# Side-chain changes in a nanobody designed against a Devosiaceae cupin

The target was a cupin from Devosiaceae, possibly a single domain of the full protein. The site consisted mainly of strands, with adjoining loops and a little helix.

Target sequence: MQVNVFISPPEHNGSPTQVLVLPAGPEASIPKHLQHIDWRYFATTVAGDSVIGADKGEVEVALASQGYLVT

Starting nanobody (VHH, 126 residues): QVQLVESGGGLVQAGDSLRLSCAASGRTISDYTMGWFRQALGKEREFVAVIFPGDDFTYYTDSVKGRFTISRDNAKNTVYLQMNSLKPEDTAVYYCARNRVPGSYGQAQRDNGYYWGQGTQVTVSS

Predicted complex (target, then binder):
């Protein structure tokens, strides 16, 4: 399964970075409630890529159930 | 076209440090996301570190956080990976990479990949 991966800098010093994973299709977009975040495009890759920080199964379940994953 | 040439690899002992360099030619790197990836024998190529253009925001795979530092020198068109406290598990061929798409922002990014160098071997003995 191919995915688009975005990474966000911490909002404040000491806040964790965030990773957003979307399906790699043309209809997938950043959910409205997340669009205020400074998402930096990393790559189009596979669901098991180590950059995500979650295992392949977790990514696939989240994309199937809610259409995105934030880790 | 961009050409990426990695250097600085070698054989070291656990606990040692190495600094990898990636000299880019043909195109400037200043507007592009740059990264380091690695491939151990018998494994898939994996992400190590990335540096975004503009503010030079960096992100690392968990296994190297606190030990590795990616940096860039836009004037020299060069990316570095400082690797401290090396472990045998860090043994791999290290690849410098430039994202094919300029900038670091956007929804609806299409079909993006990286241009890759030829790699430099890092071997860490116990």
């Amino acid at each position: 399964m191919q995915v688009n991966v975005f990474i966000s800098p911490p909002e404040h010093n000491g806040s964790p970075t965030q990773v957003l994973v979307l399906p790699a299709g043309p209809e997938a977009s950043i959910p409205k409630h997340l669009q205020h975040i400074d998402w930096r495009y990393f790559a189009t890759t596979v669901a098991g890529d180590s950059v995500i920080g979650a295992d392949k199964g977790e990514v696939e379940v989240a994309l199937a159930s809610q259409g995105y994953l934030v880790t | 076209q961009v050409q990426l040439v990695e250097s600085g690899g070698g054989l070291v002992q656990a606990g040692d440090s190495l600094r990898l360099s990636c000299a880019a030619s043909g195109r400037t790197i200043s507007d592009y996301t740059m990264g380091w990836f690695r491939q151990a024998l018998g494994k898939e190529r994996e992400f190590v570190a990335v540096i975004f253009p503009g503010d030079d925001f960096t992100y690392y795979t968990d296994s190297v956080k606190g030990r590795f530092t990616i940096s860039r020198d836009n004037a020299k068109n060069t990316v570095y990976l400082q690797m401290n406290s090396l472990k045998p598990e860090d043994t791999a061929v290290y690849y410098c990479a430039r994202n094919r798409v300029p900038g670091s922002y956007g929804q609806a990014q299409r079909d993006n990949g990286y241009y890759w160098g030829q790699g430099t071997q890092v071997t860490v003995s116990s």

None of these binders was made or assayed, and all structures and binding effects are predictions. Numbering is sequential along each chain, without an antibody scheme.

In the starting model, binder F37 and F47 (framework) and V50 (CDR2) lay against target F42. The CDR2 aromatics F52, F57 and Y59 covered target I7 and its surroundings, while binder D55 paired with target R40. CDR3 ran along target R40 to F42. Each candidate was built from, and compared with, the best design so far, called the incumbent.

## S104T/Q109Y

S104T/Q109Y ranked lower than the starting design. In CDR3, T104 kept serine's contact with target R40 and its backbone hydrogen bond to target Y41. Binder Y109 only grazed target T44, whereas glutamine had rested on Y41. Neither change was isolated.

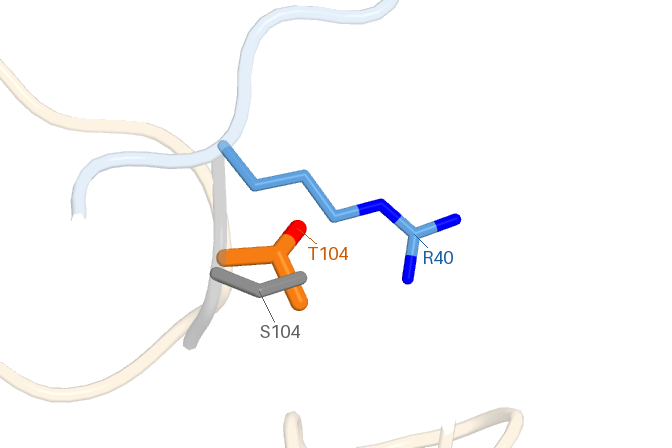
S104T is shown beside target R40, with the old side chain gray, the new one orange and target residues blue. In every panel, a dashed line is a polar contact in that particular model; the description keeps to bonds found in a majority of the models.

## Q107L/Q109M

Q107L/Q109M was expected to be a much weaker binder. These CDR3 glutamines had brushed target I30 and lain against target Y41, respectively. With both made hydrophobic, no reliable binding pose emerged, leaving the cause unresolved.

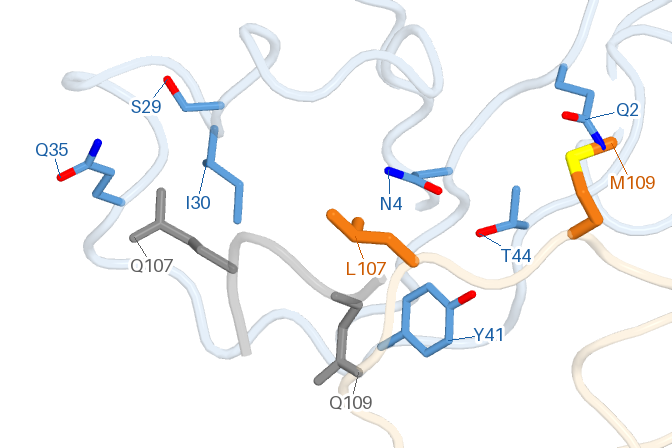
Q107L/Q109M is overlaid on the earlier pose, near target I30, Y41 and T44.

## F57W

With F57W, predicted binding was reduced. The larger CDR2 ring still covered target I7 to P10 and also reached target R40. Binder N99 and G113 gained contacts with target Y41, but F37 and N99 lost theirs with target F42. The extra bulk may have shifted the binder.

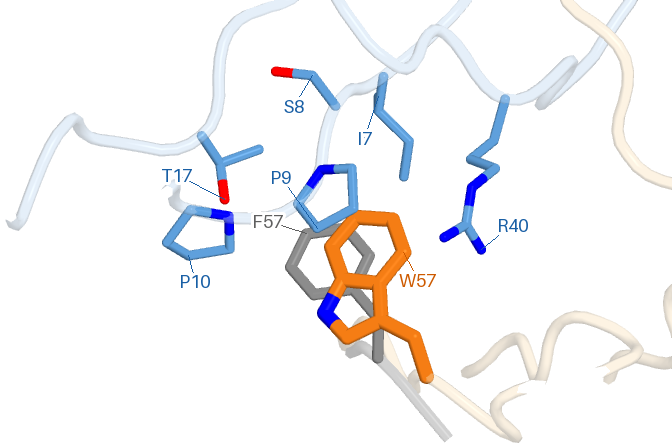
F57W is shown with target I7 to P10, T17 and R40.

## D55Y/Y114N

D55Y/Y114N ranked far lower. It removed both the CDR2 carboxylate paired with target R40 and the CDR3 tyrosine hydrogen-bonded to the backbone of target F42. The binder could not be placed reliably, and either loss could have contributed.

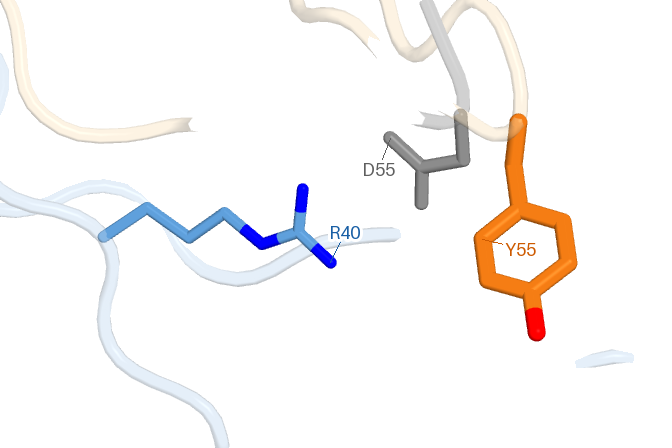
D55Y is shown beside target R40.

## Y105L/Q109M

Y105L/Q109M was expected to be a weaker binder. In CDR3, L105 lost tyrosine's contact with target R40, and M109 only skimmed target Y41 and T44. Binder S104 also lost its packing and backbone hydrogen bond, suggesting that the loop had loosened.

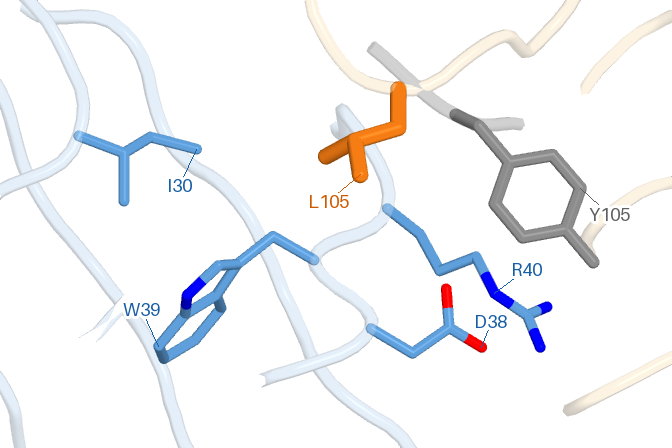
Y105L is shown with target I30 and D38 to R40.

## N99R/Y105N

N99R/Y105N left predicted binding essentially unchanged. In CDR3, R99 traded a hydrogen bond to the backbone of target F42 for packing against target Y41. Binder N105 left target R40 and barely reached target W39. Gains and losses may have cancelled, and the starting design was retained.

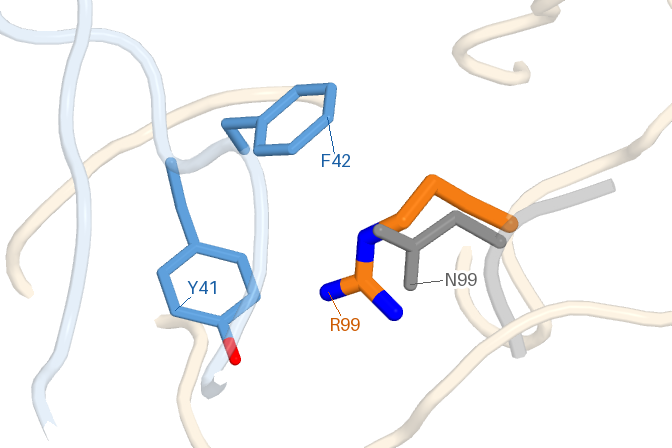
N99R is shown with target Y41 and F42.

## Q109F

Q109F ranked about level with the incumbent and was not kept. This CDR3 side chain moved from target Y41 to target N4 and G25, while binder N112 gained a hydrogen bond to target T44. The new contacts apparently offered no net advantage.

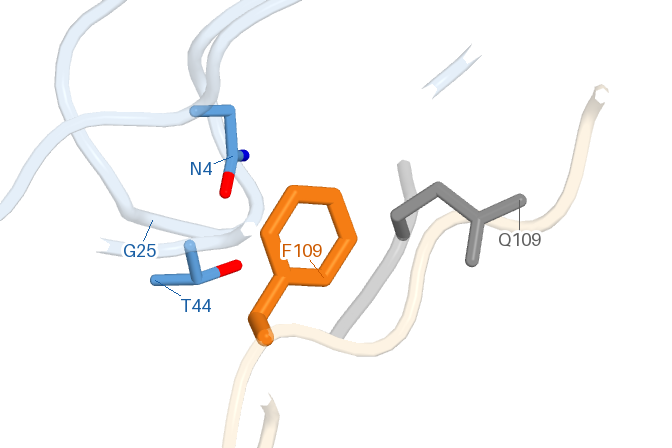
Q109F is shown near target N4, G25 and T44, with the old binder overlaid on the new pose.

## Q109N/R110L

Q109N/R110L improved predicted binding and became the incumbent. Binder N109 gave up target Y41, but L110, replacing an arginine without stable contacts, settled against target A43 and T45 and bonded backbone to backbone with T44. Binder Q107 and A108 also gained contacts, although F57 lost target P10 and N99 its bond to target F42. CDR3 appeared to fit the strand better, though neither change could be credited alone.

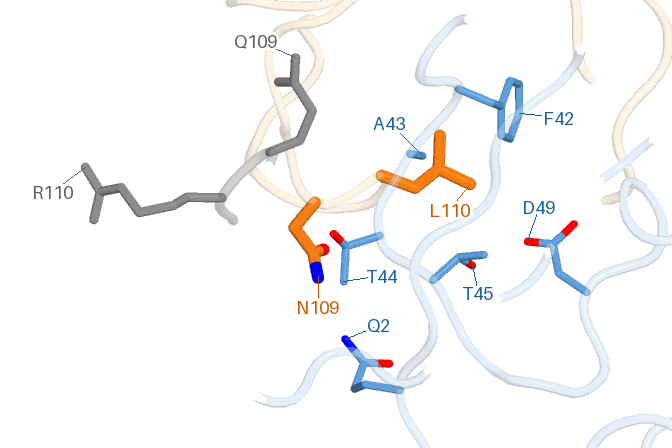
Q109N/R110L is shown near target Q2, F42 to T45 and D49, with the old binder overlaid on the new pose.

## D55E/F57E

Predicted binding was greatly reduced by D55E/F57E, and no dependable pose was found. In CDR2, E55 kept the charge that had paired with target R40 but lengthened the side chain. E57 replaced a ring lying over target I7, S8 and P9 with a carboxylate, probably a poor match for that largely nonpolar surface.

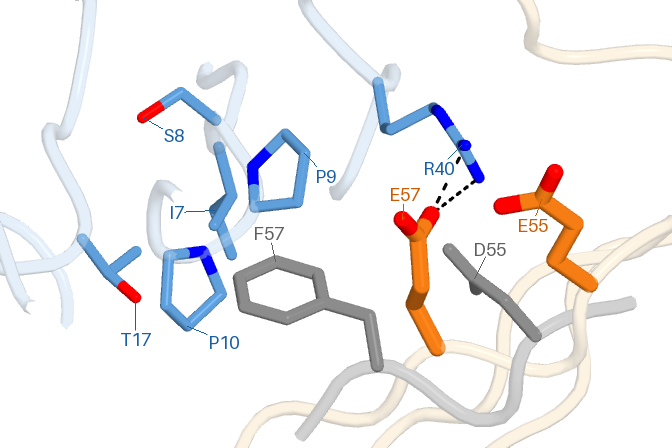
D55E/F57E is shown with target I7 to P10, T17 and R40.

## Q107P on the Q109N/R110L design

Q107P ranked lower. Glutamine in this CDR3 position had rested on target Y41, which proline scarcely reached, and a new contact between binder Y59 and target V51 did not compensate. Proline's rigid backbone may have constrained the loop unfavorably.

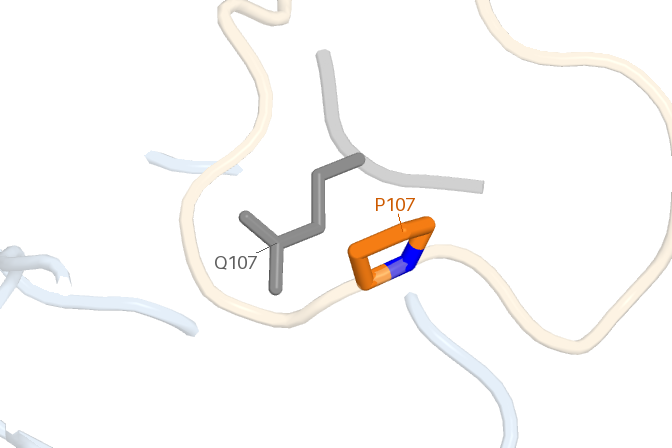
Q107P is shown with the old binder overlaid on the new pose and no target residue close enough to draw.

## G113S

G113S was expected to be a stronger binder and was carried forward. The CDR3 glycine had made no stable contact, whereas serine lay against target A43 and hydrogen-bonded to target Y41 and the T44 backbone. Its small hydroxyl side chain seemed well suited to this polar spot. Binder F57 regained target P10 and N99 engaged target Y41 and F42, although binder S104 lost its contacts and F47 a bond to target S50.

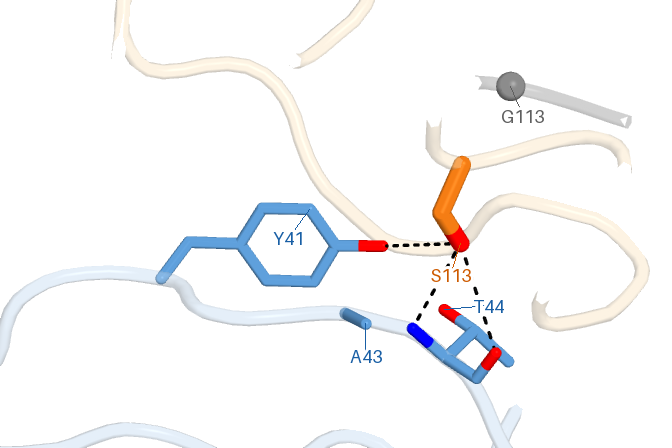
G113S is shown with target Y41, A43 and T44.

## Q107P on the G113S design

Q107P ranked far lower in this background. The backbone of binder Q107 had by now formed a hydrogen bond to target T44. Proline lost it and lay against target N4, and binder L110 lost its own bond to T44. New contacts from binder S104 and N109 did not offset this, again suggesting that proline distorted the loop.

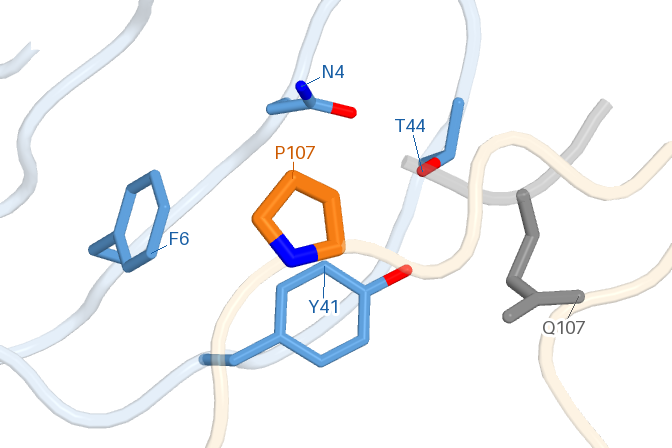
Q107P is shown near target N4, F6, Y41 and T44, with the old binder overlaid on the new pose.

## D55G/Y114H

D55G/Y114H was expected to be a much weaker binder, and its pose was uncertain. Glycine could not form the CDR2 salt bridge to target R40, and the shorter histidine might not have reached the backbone of target F42 from CDR3. Their effects could not be separated.

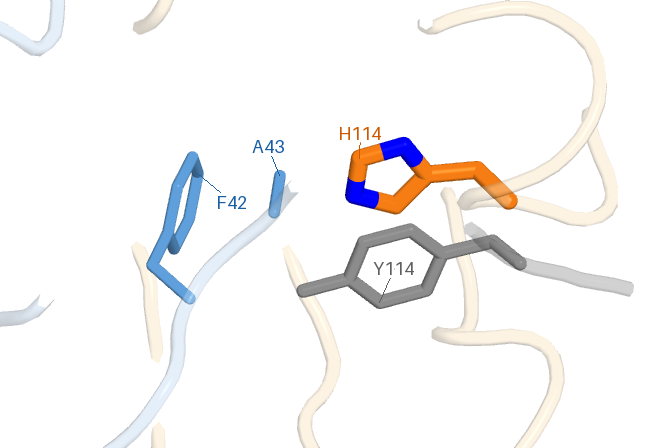
Y114H is shown with target F42 and A43.

## G103N

With G103N, predicted binding was about the same, so the incumbent stayed. Neither residue at this CDR3 position held a stable target contact. Binder Y105 gained a hydrogen bond to the backbone of target A28, while N99 lost its bond to target F42.

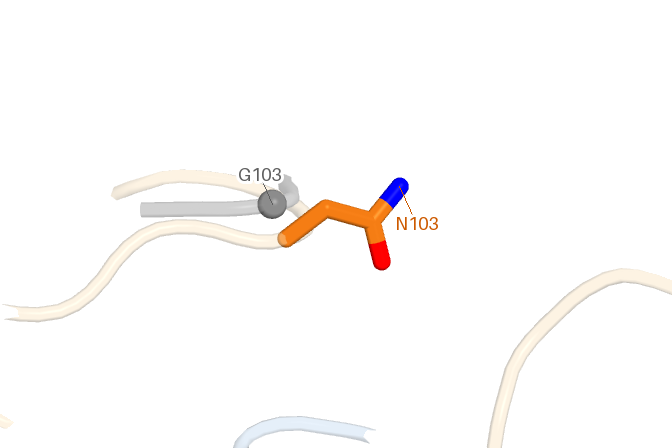
G103N is shown with no target residue close enough to draw.

## A108W

A108W ranked alongside the incumbent and was not adopted. Tryptophan, like alanine, only grazed target Q2 and T44, suggesting that this CDR3 position had room for bulk but little use for it.

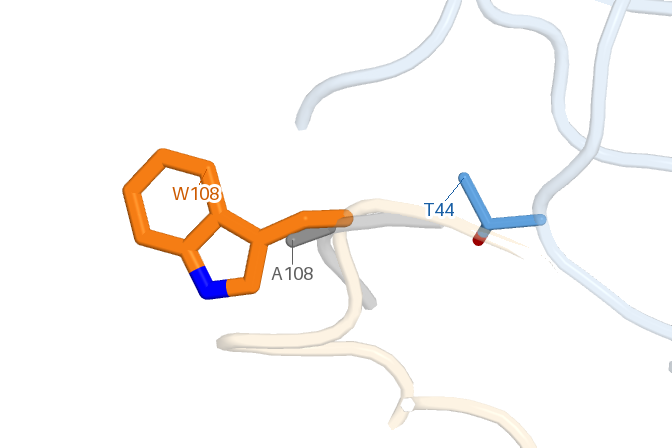
A108W is shown beside target T44.

## Y59F/N99Q

Y59F/N99Q ranked higher and replaced the incumbent. In CDR2, F59 kept target I7 and T17 and added V19 and V51, a nonpolar patch that plausibly favored a ring without a hydroxyl. In CDR3, the longer Q99 retained asparagine's contacts and also hydrogen-bonded to the backbone of target Y41. Either change, or both, could explain the gain.

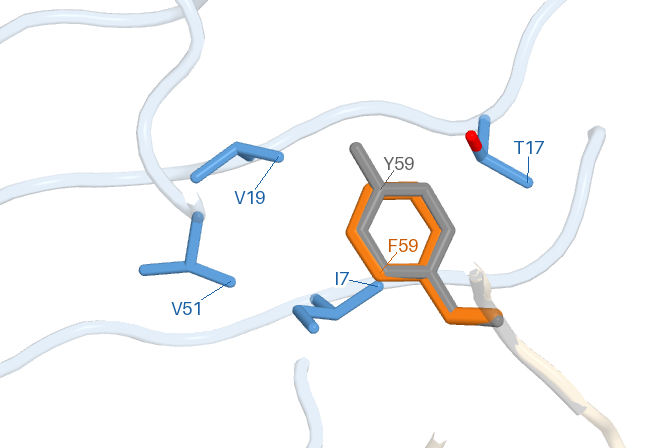
Y59F is shown with target I7, T17, V19 and V51.

## D55N

Predicted binding was reduced by D55N. The neutral CDR2 amide only brushed target P9 and R40, and a new bond from the backbone of binder P53 to R40 did not make up for the lost salt bridge. Because the two side chains are similar in size, this pointed to a role for the charge.

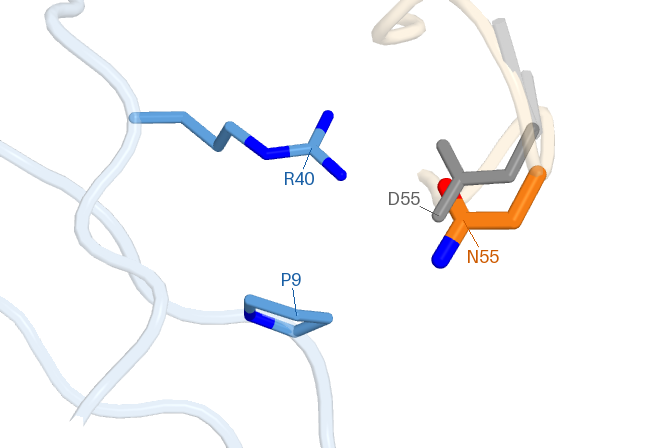
D55N is shown with target P9 and R40.

## Y105L/Y114M

Y105L/Y114M ranked far lower. In CDR3, Y105 had come to span target N4, F6 and Y41, but leucine reached only Y41. Binder M114, lacking a hydroxyl, lost the bond to the backbone of target F42. Binder F59 and S113 also shed contacts, suggesting a wider loosening.

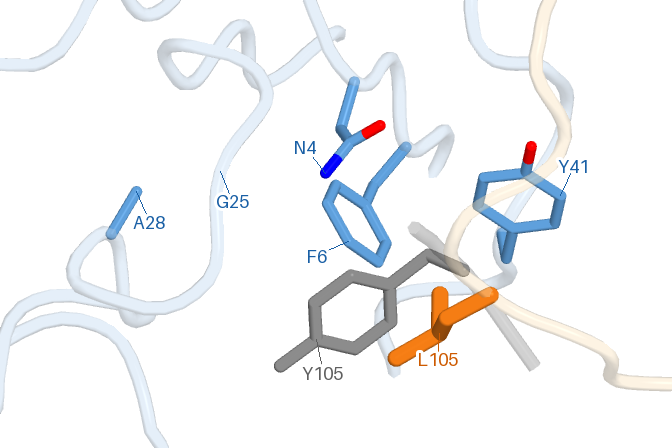
Y105L is shown with target N4, F6, G25, A28 and Y41.

## L110R

The reversion L110R was expected to be a much weaker binder. Arginine kept the backbone bond to target T44 and added a salt bridge to target D49, but binder Q107 lost its bond to T44. These contacts did not readily explain so large a drop; leucine may have better supported the shape of CDR3.

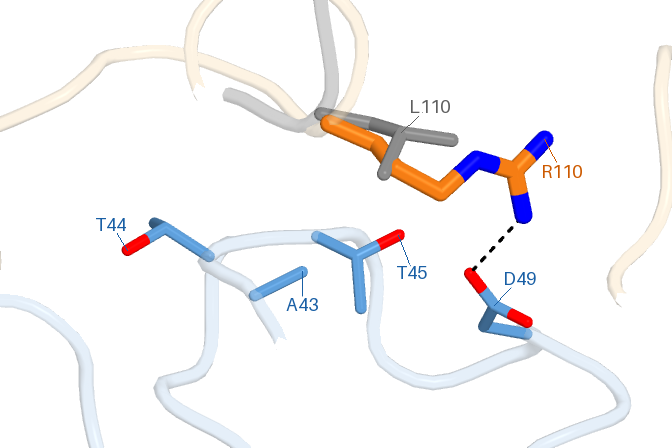
L110R is shown with target A43 to T45 and D49.

## Final design and preferences of the target

The best design carried Y59F/N99Q/Q109N/R110L/G113S. It ranked far higher than the start, and its interface was predicted with confidence.

Final sequence: QVQLVESGGGLVQAGDSLRLSCAASGRTISDYTMGWFRQALGKEREFVAVIFPGDDFTFYTDSVKGRFTISRDNAKNTVYLQMNSLKPEDTAVYYCARQRVPGSYGQANLDNSYYWGQGTQVTVSS

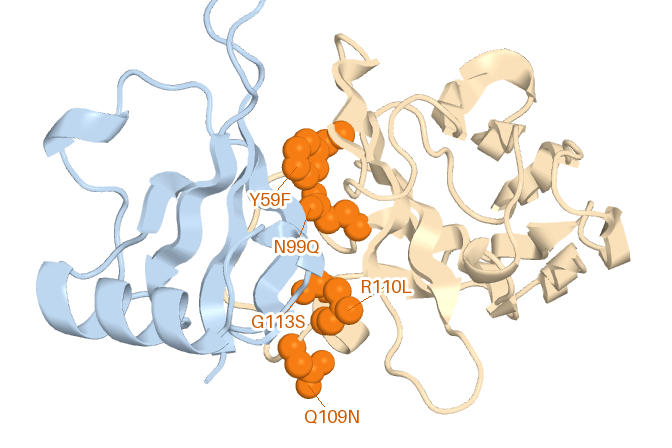
The final complex is shown with the target pale blue, the binder pale orange and the changed side chains as orange spheres.

The predictions favored nonpolar cover for target F42, supplied by binder F37, F47 and V50, and aromatic rings around target I7, supplied by F52, F57 and F59. Of these positions only 57 and 59 were varied, and phenylalanine was preferred to tryptophan at 57. Target R40 was best matched by aspartate at binder position 55.

Along target Y41 to T44, the models favored hydrogen bonds from CDR3, using the side chains of Q99, S113 and Y114 and the backbones of Q107 and L110, with Y105 covering target N4, F6 and Y41. Single changes supported serine at 113 and leucine at 110. Evidence for F59, Q99, Y105, N109 and Y114 came only from paired changes.

The predictions argued against proline at binder position 107, loss of the charge at 55, and arginine at 110 despite its salt bridge. Every pair that replaced Y114 ranked far lower, and larger side chains at 103 and 108 brought no predicted benefit.